# Tuning a nanobody against a Sphingomonas DUF1488 family protein

The target was a DUF1488 family protein from Sphingomonas, possibly a single domain of it.

Target sequence: MASSLVIDQNSLTDNDRERQVEFTAEIDGDDRDFAVKYAVLKELSGDEPEDDALELFERFSDEIVDVCAEAAMKKPSASLIVIDEGDLE

Starting nanobody, numbered sequentially along the chain: EVQLVESGGGLVQPGGSLRLSCTASGMTFINRTSGWYRQAPGNQRELAATISLRGRLNYADSVKGRFTISRDKNTVYLQMNSLKPEDTAVYYCHLADPVGLFEVDIYWGQGTQVTVSS

Computed backbone of the complex, before any changes:
């Protein structure tokens, strides 16, 4: 049986002060809150985000949704799932 | 249409070994995250071992050094050595397929029982 993770594009927020991209994703009908640290975007792109965090997020969306799905399965009861560069390892 | 079929589970004594296989049809494991999750009775399904779409290996701390994941185009394997009673679970084959911007589909096999008991 297949399931899915779908990021709500309207929820995407670039939080420069916390150095993260924040969003809600639907996982099998349930909404979950996520934050992807800029360090993840730097690891994927090779460059520190500079006013282009959302562009980098979109460019690497395949890798990001993959790691978000893994993190959600590891932390099924977390109210906020924070993704950092260690989740790429 | 996409099917994942596990094999290789069974009953084994503590310290023993098993090799799980998962064969994919309708889709390959190439450039897709795949691997194994497990679920013991009364517990949540948890990651045991995965290979990411970029080839990164990820193991649960409880299995590091004892389990080895590998794959070819159509089959993902889990070599389980030095098995402990705590490894007793149903093991599920896992495949994650990015299907567009901001979306991933997740496929599961039916599961294969691994029981470690004296």
């Amino acid at each position: 049986m297949a399931s899915s993770l779908v990021i709500d594009q309207n929820s995407l927020t670039d939080n420069d002060r916390e150095r993260q991209v924040e969003f809600t994703a639907e996982i099998d009908g349930d909404d979950r809150d996520f934050a992807v640290k800029y360090a993840v975007l730097k690891e994927l792109s090779g460059d520190e985000p500079e006013d282009d965090a959302l562009e980098l997020f979109e460019r690497f969306s395949d890798e990001i949704v993959d790691v978000c799905a893994e993190a959600a399965m590891k932390k099924p009861s977390a109210s906020l799932i924070v993704i950092d560069e260690g989740d790429l390892e | 249409e996409v099917q994942l079929v596990e094999s290789g589970g069974g009953l084994v004594q503590p310290g023993g070994s098993l090799r799980l296989s998962c064969t994919a049809s309708g889709m390959t494991f190439i450039n897709r995250t795949s691997g194994w999750y497990r679920q013991a009775p009364g517990n949540q399904r948890e990651l045991a071992a995965t290979i990411s779409l970029r080839g990164r290996l990820n193991y649960a701390d409880s299995v590091k050094g004892r389990f080895t994941i590998s794959r070819d185009k159509n089959t993902v394997y889990l070599q389980m050595n030095s098995l402990k009673p705590e490894d007793t679970a149903v093991y599920y084959c896992h495949l994650a397929d990015p299907v567009g911007l901001f979306e991933v589909d997740i496929y599961w096999g039916q599961g294969t029982q691994v029981t470690v008991s004296s």

All structures and outcomes here reflect how a structure prediction model saw the interface, and none was measured in a lab.

## CDR3 at the target's N-terminus and CDR2 at the acidic helix

Trial 1 made the mutation E103W in CDR3, where the glutamate rested against V6 on the target's N-terminal strand. The variant came out behind the starting design in the prediction. It could not be placed reliably on the target, so the cause was unclear, though trading a charge for a hydrophobic side chain may have mattered.

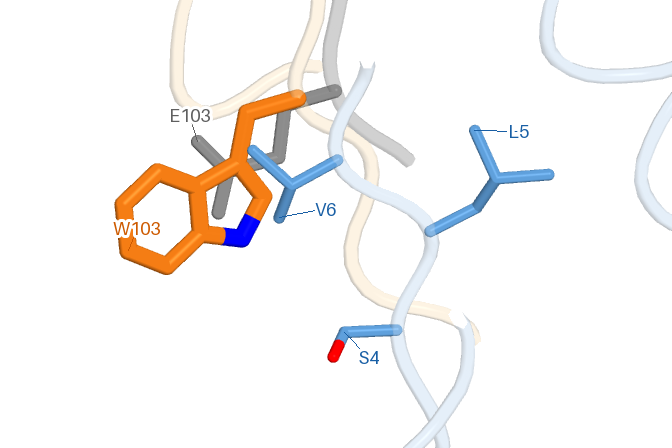
E103W near target S4, L5 and V6, with the old side chain in gray, the new one in orange and target residues in blue. The close-ups each come from a single predicted structure, whose polar contacts are dashed; a bond that most other predictions lack is treated as absent in the text.

Trial 2 tested S52D in CDR2, at a serine that only grazed target D66. It was predicted to bind more weakly, and no dependable binding mode emerged. Repulsion is a plausible reason, since this helix of the target already carries D62, E63, D66 and E70.

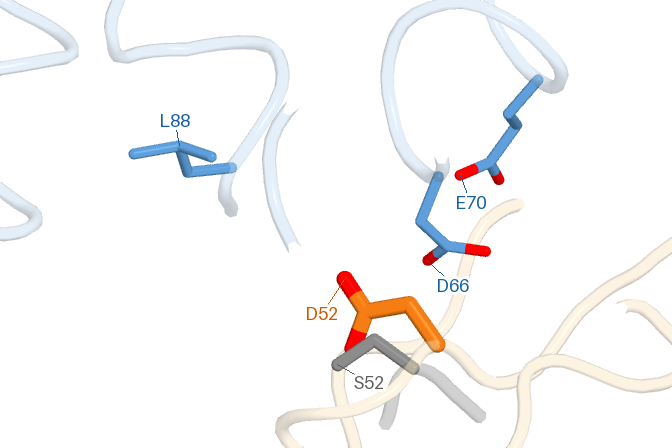
S52D with target D66, E70 and L88.

In trial 3, Y107D replaced a CDR3 tyrosine that lay against target A2. The predicted loss was large, and the nanobody's position became uncertain. A small, charged aspartate was probably a poor substitute for an aromatic ring, although there were no trustworthy contacts to check this against.

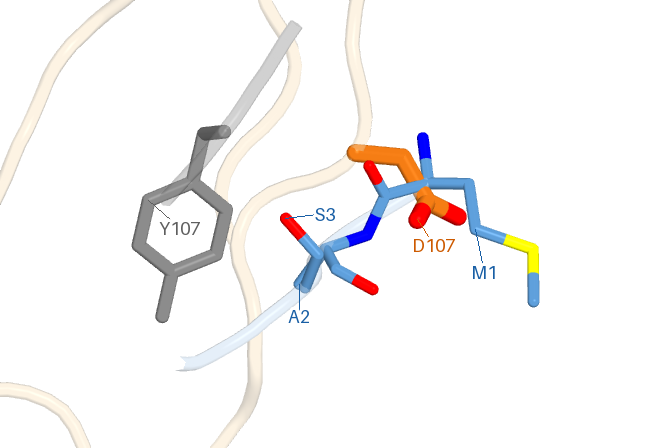
Y107D overlaid on the earlier design's pose, with target M1, A2 and S3.

Next door, trial 4 introduced I106Q at a residue whose backbone hydrogen bonded to that of target S3. The modelled interface deteriorated sharply, leaving no convincing arrangement of the two proteins. Glutamine can make the same backbone bond, which suggests that the hydrophobic character of the side chain mattered too.

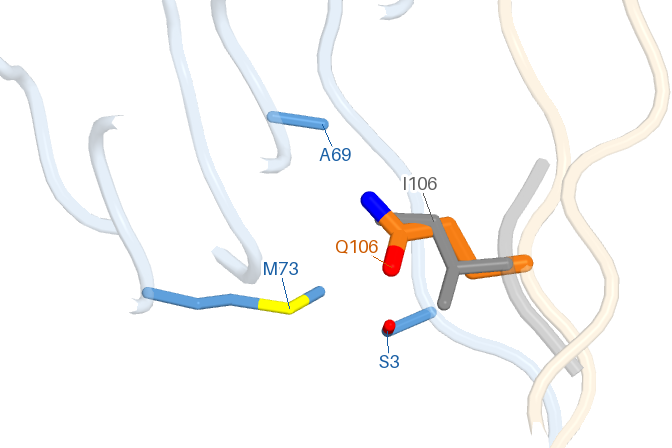
I106Q overlaid on the earlier design's pose, with target S3, A69 and M73.

Trial 5 returned to CDR2 with N58K. The asparagine had only brushed target E70, K74 and E89. This variant was predicted to bind more tightly and became the current lead. The lysine formed a salt bridge with target E70, hydrogen bonded to the backbone of D87 and lay against L88 and E89. Its length and positive charge likely let it link the acidic helix to the target's acidic C-terminal end.

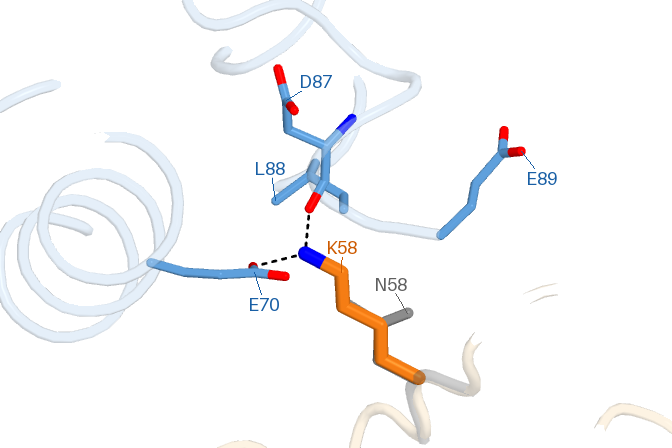
N58K with target E70, D87, L88 and E89, the old binder overlaid on the new pose.

## Around the target's D62 and E63

Trial 6 tried P98N in CDR3, where the proline had no consistent target contact in the current lead. The prediction was essentially unchanged, so the proline stayed. The asparagine did touch target D62 and hydrogen bond to its backbone, but the nanobody's R54 lost a hydrogen bond to the backbone of target R59, possibly cancelling the benefit.

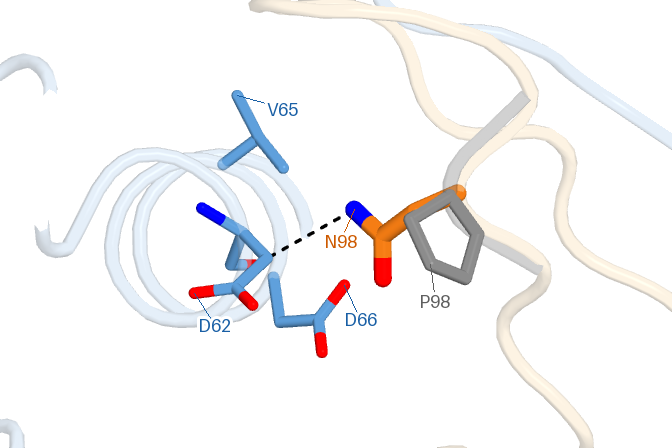
P98N with target D62, V65 and D66.

Trial 7 reversed a CDR2 charge with R56E. The arginine had formed a salt bridge with target E63 and leaned on L88. The mutation was predicted to be harmless, with no advantage to justify keeping it. The glutamate found no lasting partner, and the nanobody's R54 lost its salt bridge to target D62, while small contacts appeared elsewhere. Apparently the interface depended little on R56.

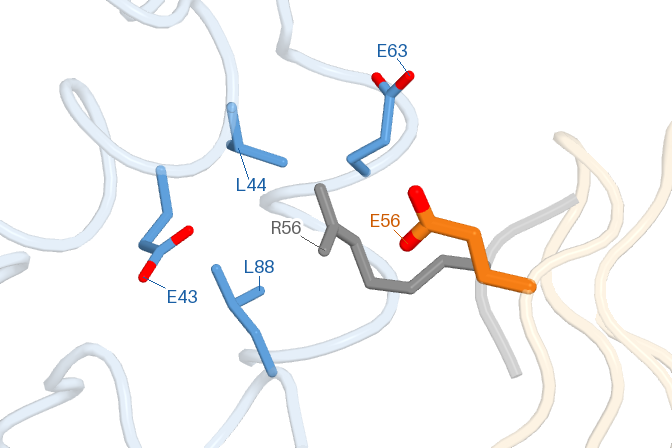
R56E with target E43, L44, E63 and L88.

## The strand pairing and the core of CDR3

Trial 8 applied Y107D to the lead carrying K58, in which the tyrosine still touched target A2. The variant came out far behind in the prediction, again without a reliable placement. Whatever the lysine contributed, it evidently could not make up for an aspartate here.

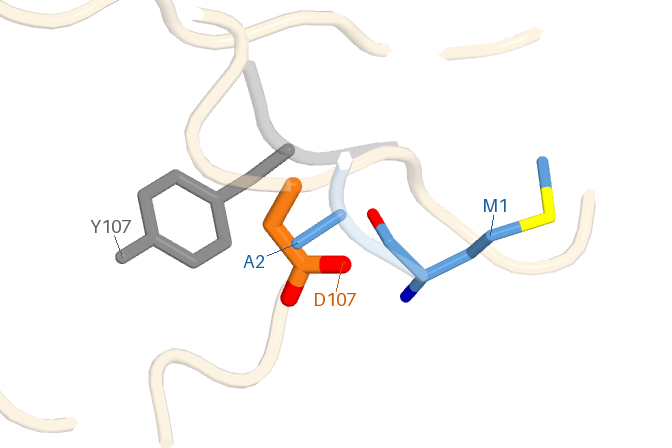
Y107D overlaid on the earlier design's pose, with target M1 and A2.

Trial 9 added a hydroxyl to CDR3 with F102Y. The phenylalanine paired its backbone with target I7 and nestled among I7, Q9, L12, F57, E58 and S61. The modelled interface improved, and Y102 was carried forward. The tyrosine kept all those contacts, while the backbone of the neighbouring L101 gained a hydrogen bond to target S61. The hydroxyl showed no bond of its own, so the contacts explained little, but a partly polar pocket may suit a ring with a polar tip.

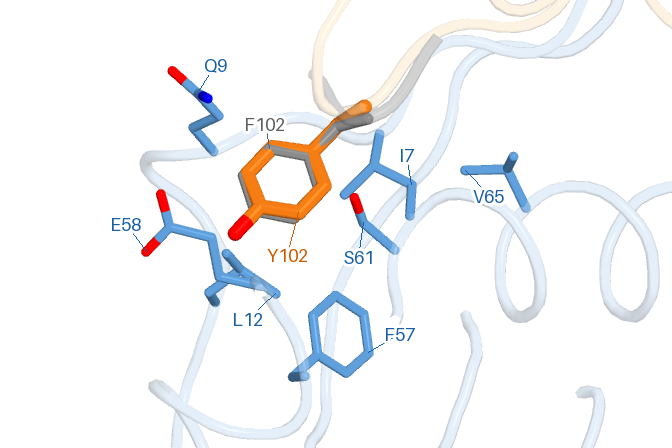
F102Y with target I7, Q9, L12, F57, E58, S61 and V65.

In trial 10, A96L enlarged a CDR3 residue that scarcely reached target D66. The result was a predicted gain, and the leucine joined the current lead. It packed against D66, and the nanobody's I106 now pressed on target S3 and S4. Filling spare room beside the helix may have helped seat CDR3, even though CDR2 gave up hydrogen bonds to target E63 and R59.

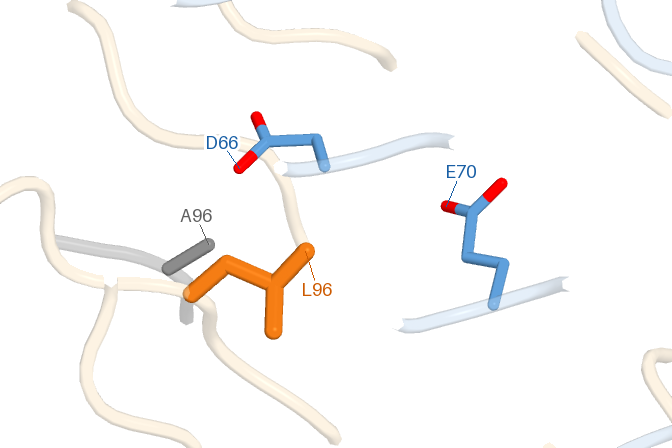
A96L with target D66 and E70.

Trial 11 was E103M, at the glutamate lying against target V6. This mutation was predicted to be harmful. The methionine still touched V6, so lost packing did not account for the result. With both tryptophan and methionine faring poorly, the glutamate's charge or polarity probably contributed something that its direct contacts did not reveal.

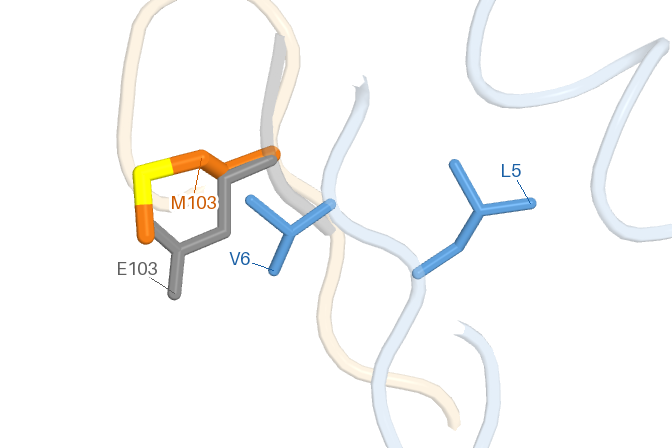
E103M with target L5 and V6.

## The helix face and the residues flanking it

Trial 12 put P98N into the lead that now also held Y102 and L96, where the proline still lacked a steady partner. This variant came out ahead in the prediction and took over as the current lead. The asparagine contacted target D62 and its backbone as in trial 6, but also hydrogen bonded to D66. The nanobody's V104 and I106 gained packing on target L5 and A69, respectively. The intervening mutations may have positioned the loop so that the amide could reach D66, though neither was tested alone for that effect.

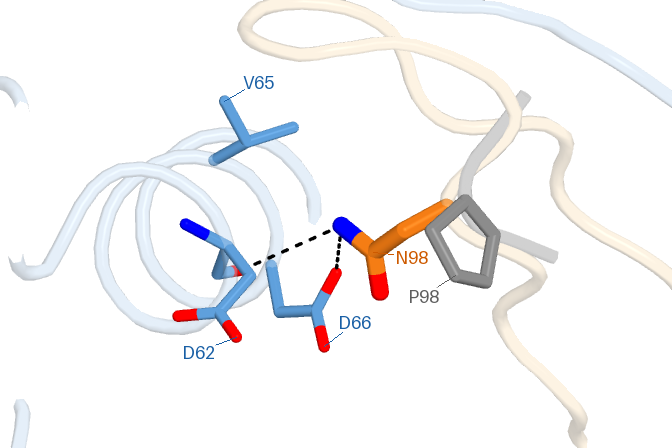
P98N with target D62, V65 and D66.

Trial 13 examined R56H, removing the arginine that bridged to target E63 and touched L88. Predicted binding stayed about level, and the arginine was retained. The histidine only skimmed L88. The nanobody's R54 and K58 lost their salt bridges to target D62 and E70, while T33 and Y37 picked up contacts with E70. As in trial 7, the interface seemed able to compensate by rearranging.

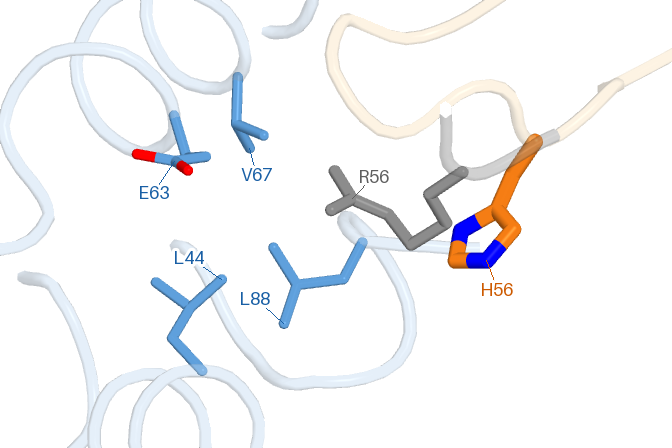
R56H with target L44, E63, V67 and L88.

Trial 14 made the mutation I106Y. By then the isoleucine both paired with the backbone of target S3 and packed on S3 and A69. The prediction showed no real difference, and the lead was unchanged. The tyrosine preserved those contacts, reached target S4 and M73, and hydrogen bonded to the backbone of A69. Together with the earlier glutamine, this suggested that the site needed a substantial hydrophobic surface but did not reward extra reach.

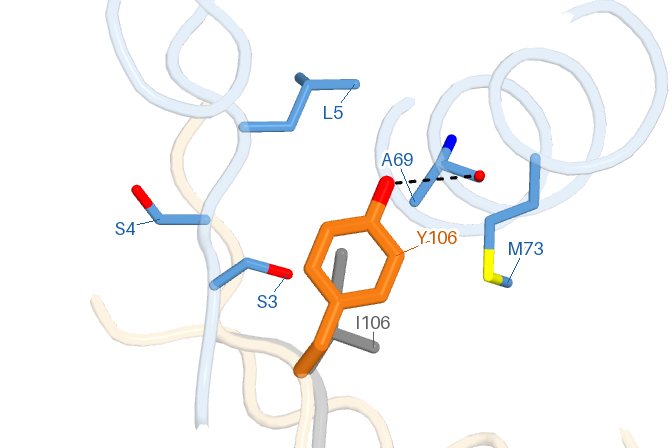
I106Y with target S3, S4, L5, A69 and M73.

In trial 15, N98L replaced the asparagine that hydrogen bonded to target D66 and the backbone of D62. The modelled interface deteriorated. Leucine still touched D62 but made neither bond, and the nanobody's R56 let go of target E63 and L88. Since the two side chains are broadly similar in shape, the amide's hydrogen bonding was the likely source of its value.

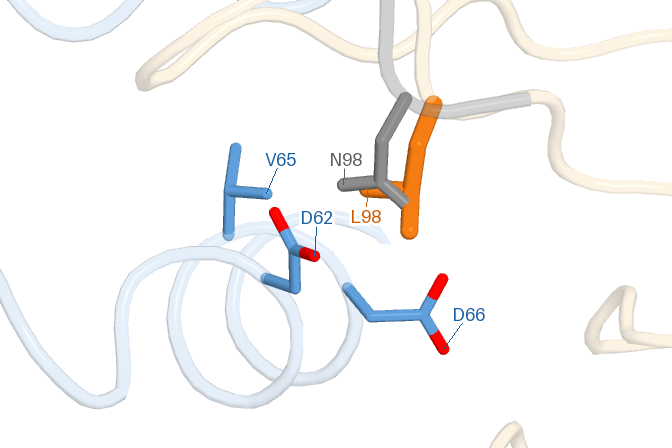
N98L with target D62, V65 and D66.

Trial 16 tested V104F in CDR3, where the valine paired its backbone with target L5 and packed on L5 and V65. The mutation was predicted to be neutral and was not adopted. The phenylalanine kept the backbone bond and the V65 contact, but exchanged packing on L5 for S61 and D62. The nanobody's T33 and N98 lost their hydrogen bonds to target D66 and D62, respectively, so the larger ring seemed to redistribute contacts without a net benefit.

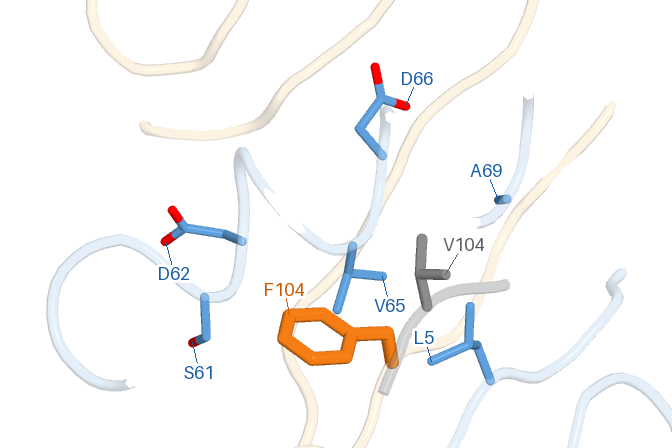
V104F with target L5, S61, D62, V65, D66 and A69.

Trial 17 swapped isomers with L96I, at the leucine resting on target D66. The variant was predicted to bind more weakly. Isoleucine touched both D66 and E70, but the nanobody's K58 lost its salt bridge to E70 and sat close to the positively charged target K74. Branching nearer the backbone may have nudged the interface into a less favorable fit.

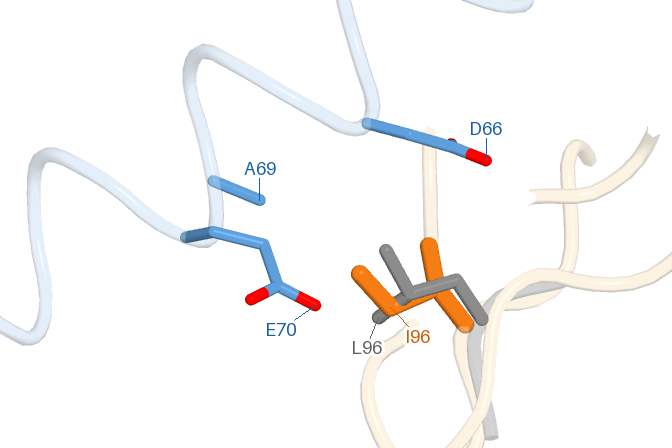
L96I with target D66, A69 and E70.

Trial 18 removed a hydroxyl with Y107F, at the tyrosine touching target A2. It came out even with the current lead in the prediction, and the tyrosine was kept. The phenylalanine had no persistent target contact, so neither the hydroxyl nor the A2 contact appeared essential. Aspartate's heavy predicted penalty therefore more likely came from its charge or from losing the ring, which might support the nanobody's own loop.

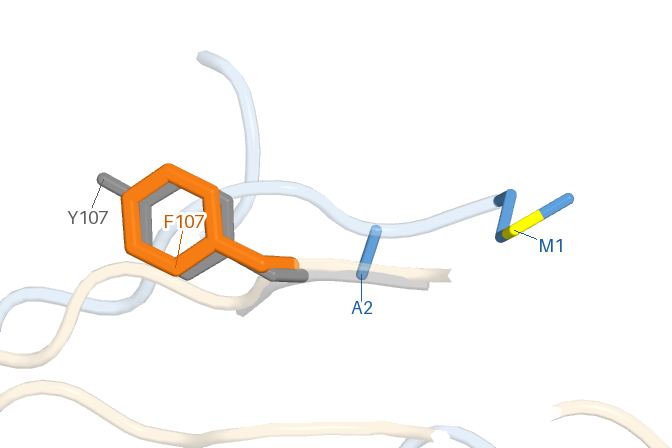
Y107F with target M1 and A2.

## What this target wants from a binder

The best design overall was the lead from trial 12, N58K+A96L+P98N+F102Y. It came out far ahead of the starting nanobody in the prediction, with a confidently modelled interface.

Final sequence: EVQLVESGGGLVQPGGSLRLSCTASGMTFINRTSGWYRQAPGNQRELAATISLRGRLKYADSVKGRFTISRDKNTVYLQMNSLKPEDTAVYYCHLLDNVGLYEVDIYWGQGTQVTVSS

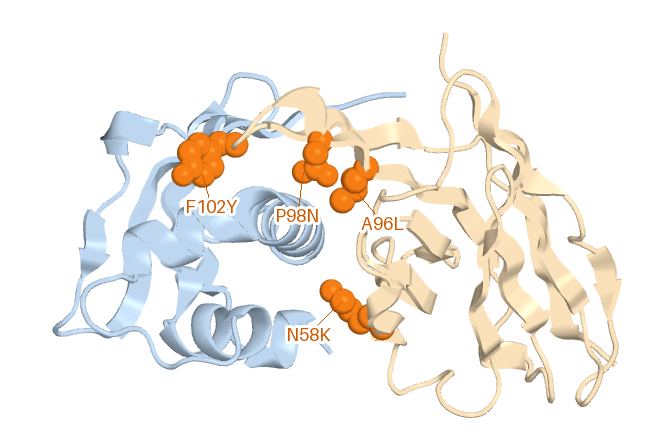
The whole final complex, with the target in pale blue, the nanobody in pale orange and side chains that differ from the start as orange spheres.

The predictions favored a CDR3 running alongside the target's N-terminal strand, with the backbones of nanobody residues 102, 104 and 106 bonded to target I7, L5 and S3. Position 102 did best with tyrosine in the pocket around target I7, L12 and F57. Hydrophobic or aromatic side chains suited 104 and 106, with no predicted gain from enlarging them, and either aromatic tried at 107 served. Glutamate was preferred at 103.

Against the acidic helix, the predictions favored lysine at nanobody position 58 to reach target E70 and the C-terminal end, leucine at 96 to pack on D66, and asparagine at 98 to hydrogen bond with D62 and D66. That asparagine helped only with L96 and Y102 already present. The nanobody's R54 added salt bridges to target D62 and E63, and framework Y37 and W108 packed on M73, though none of these was varied. Position 56 was forgiving.

The predictions argued against aspartate at nanobody positions 52 and 107, glutamine at 106, tryptophan or methionine at 103, leucine at 98 and isoleucine at 96.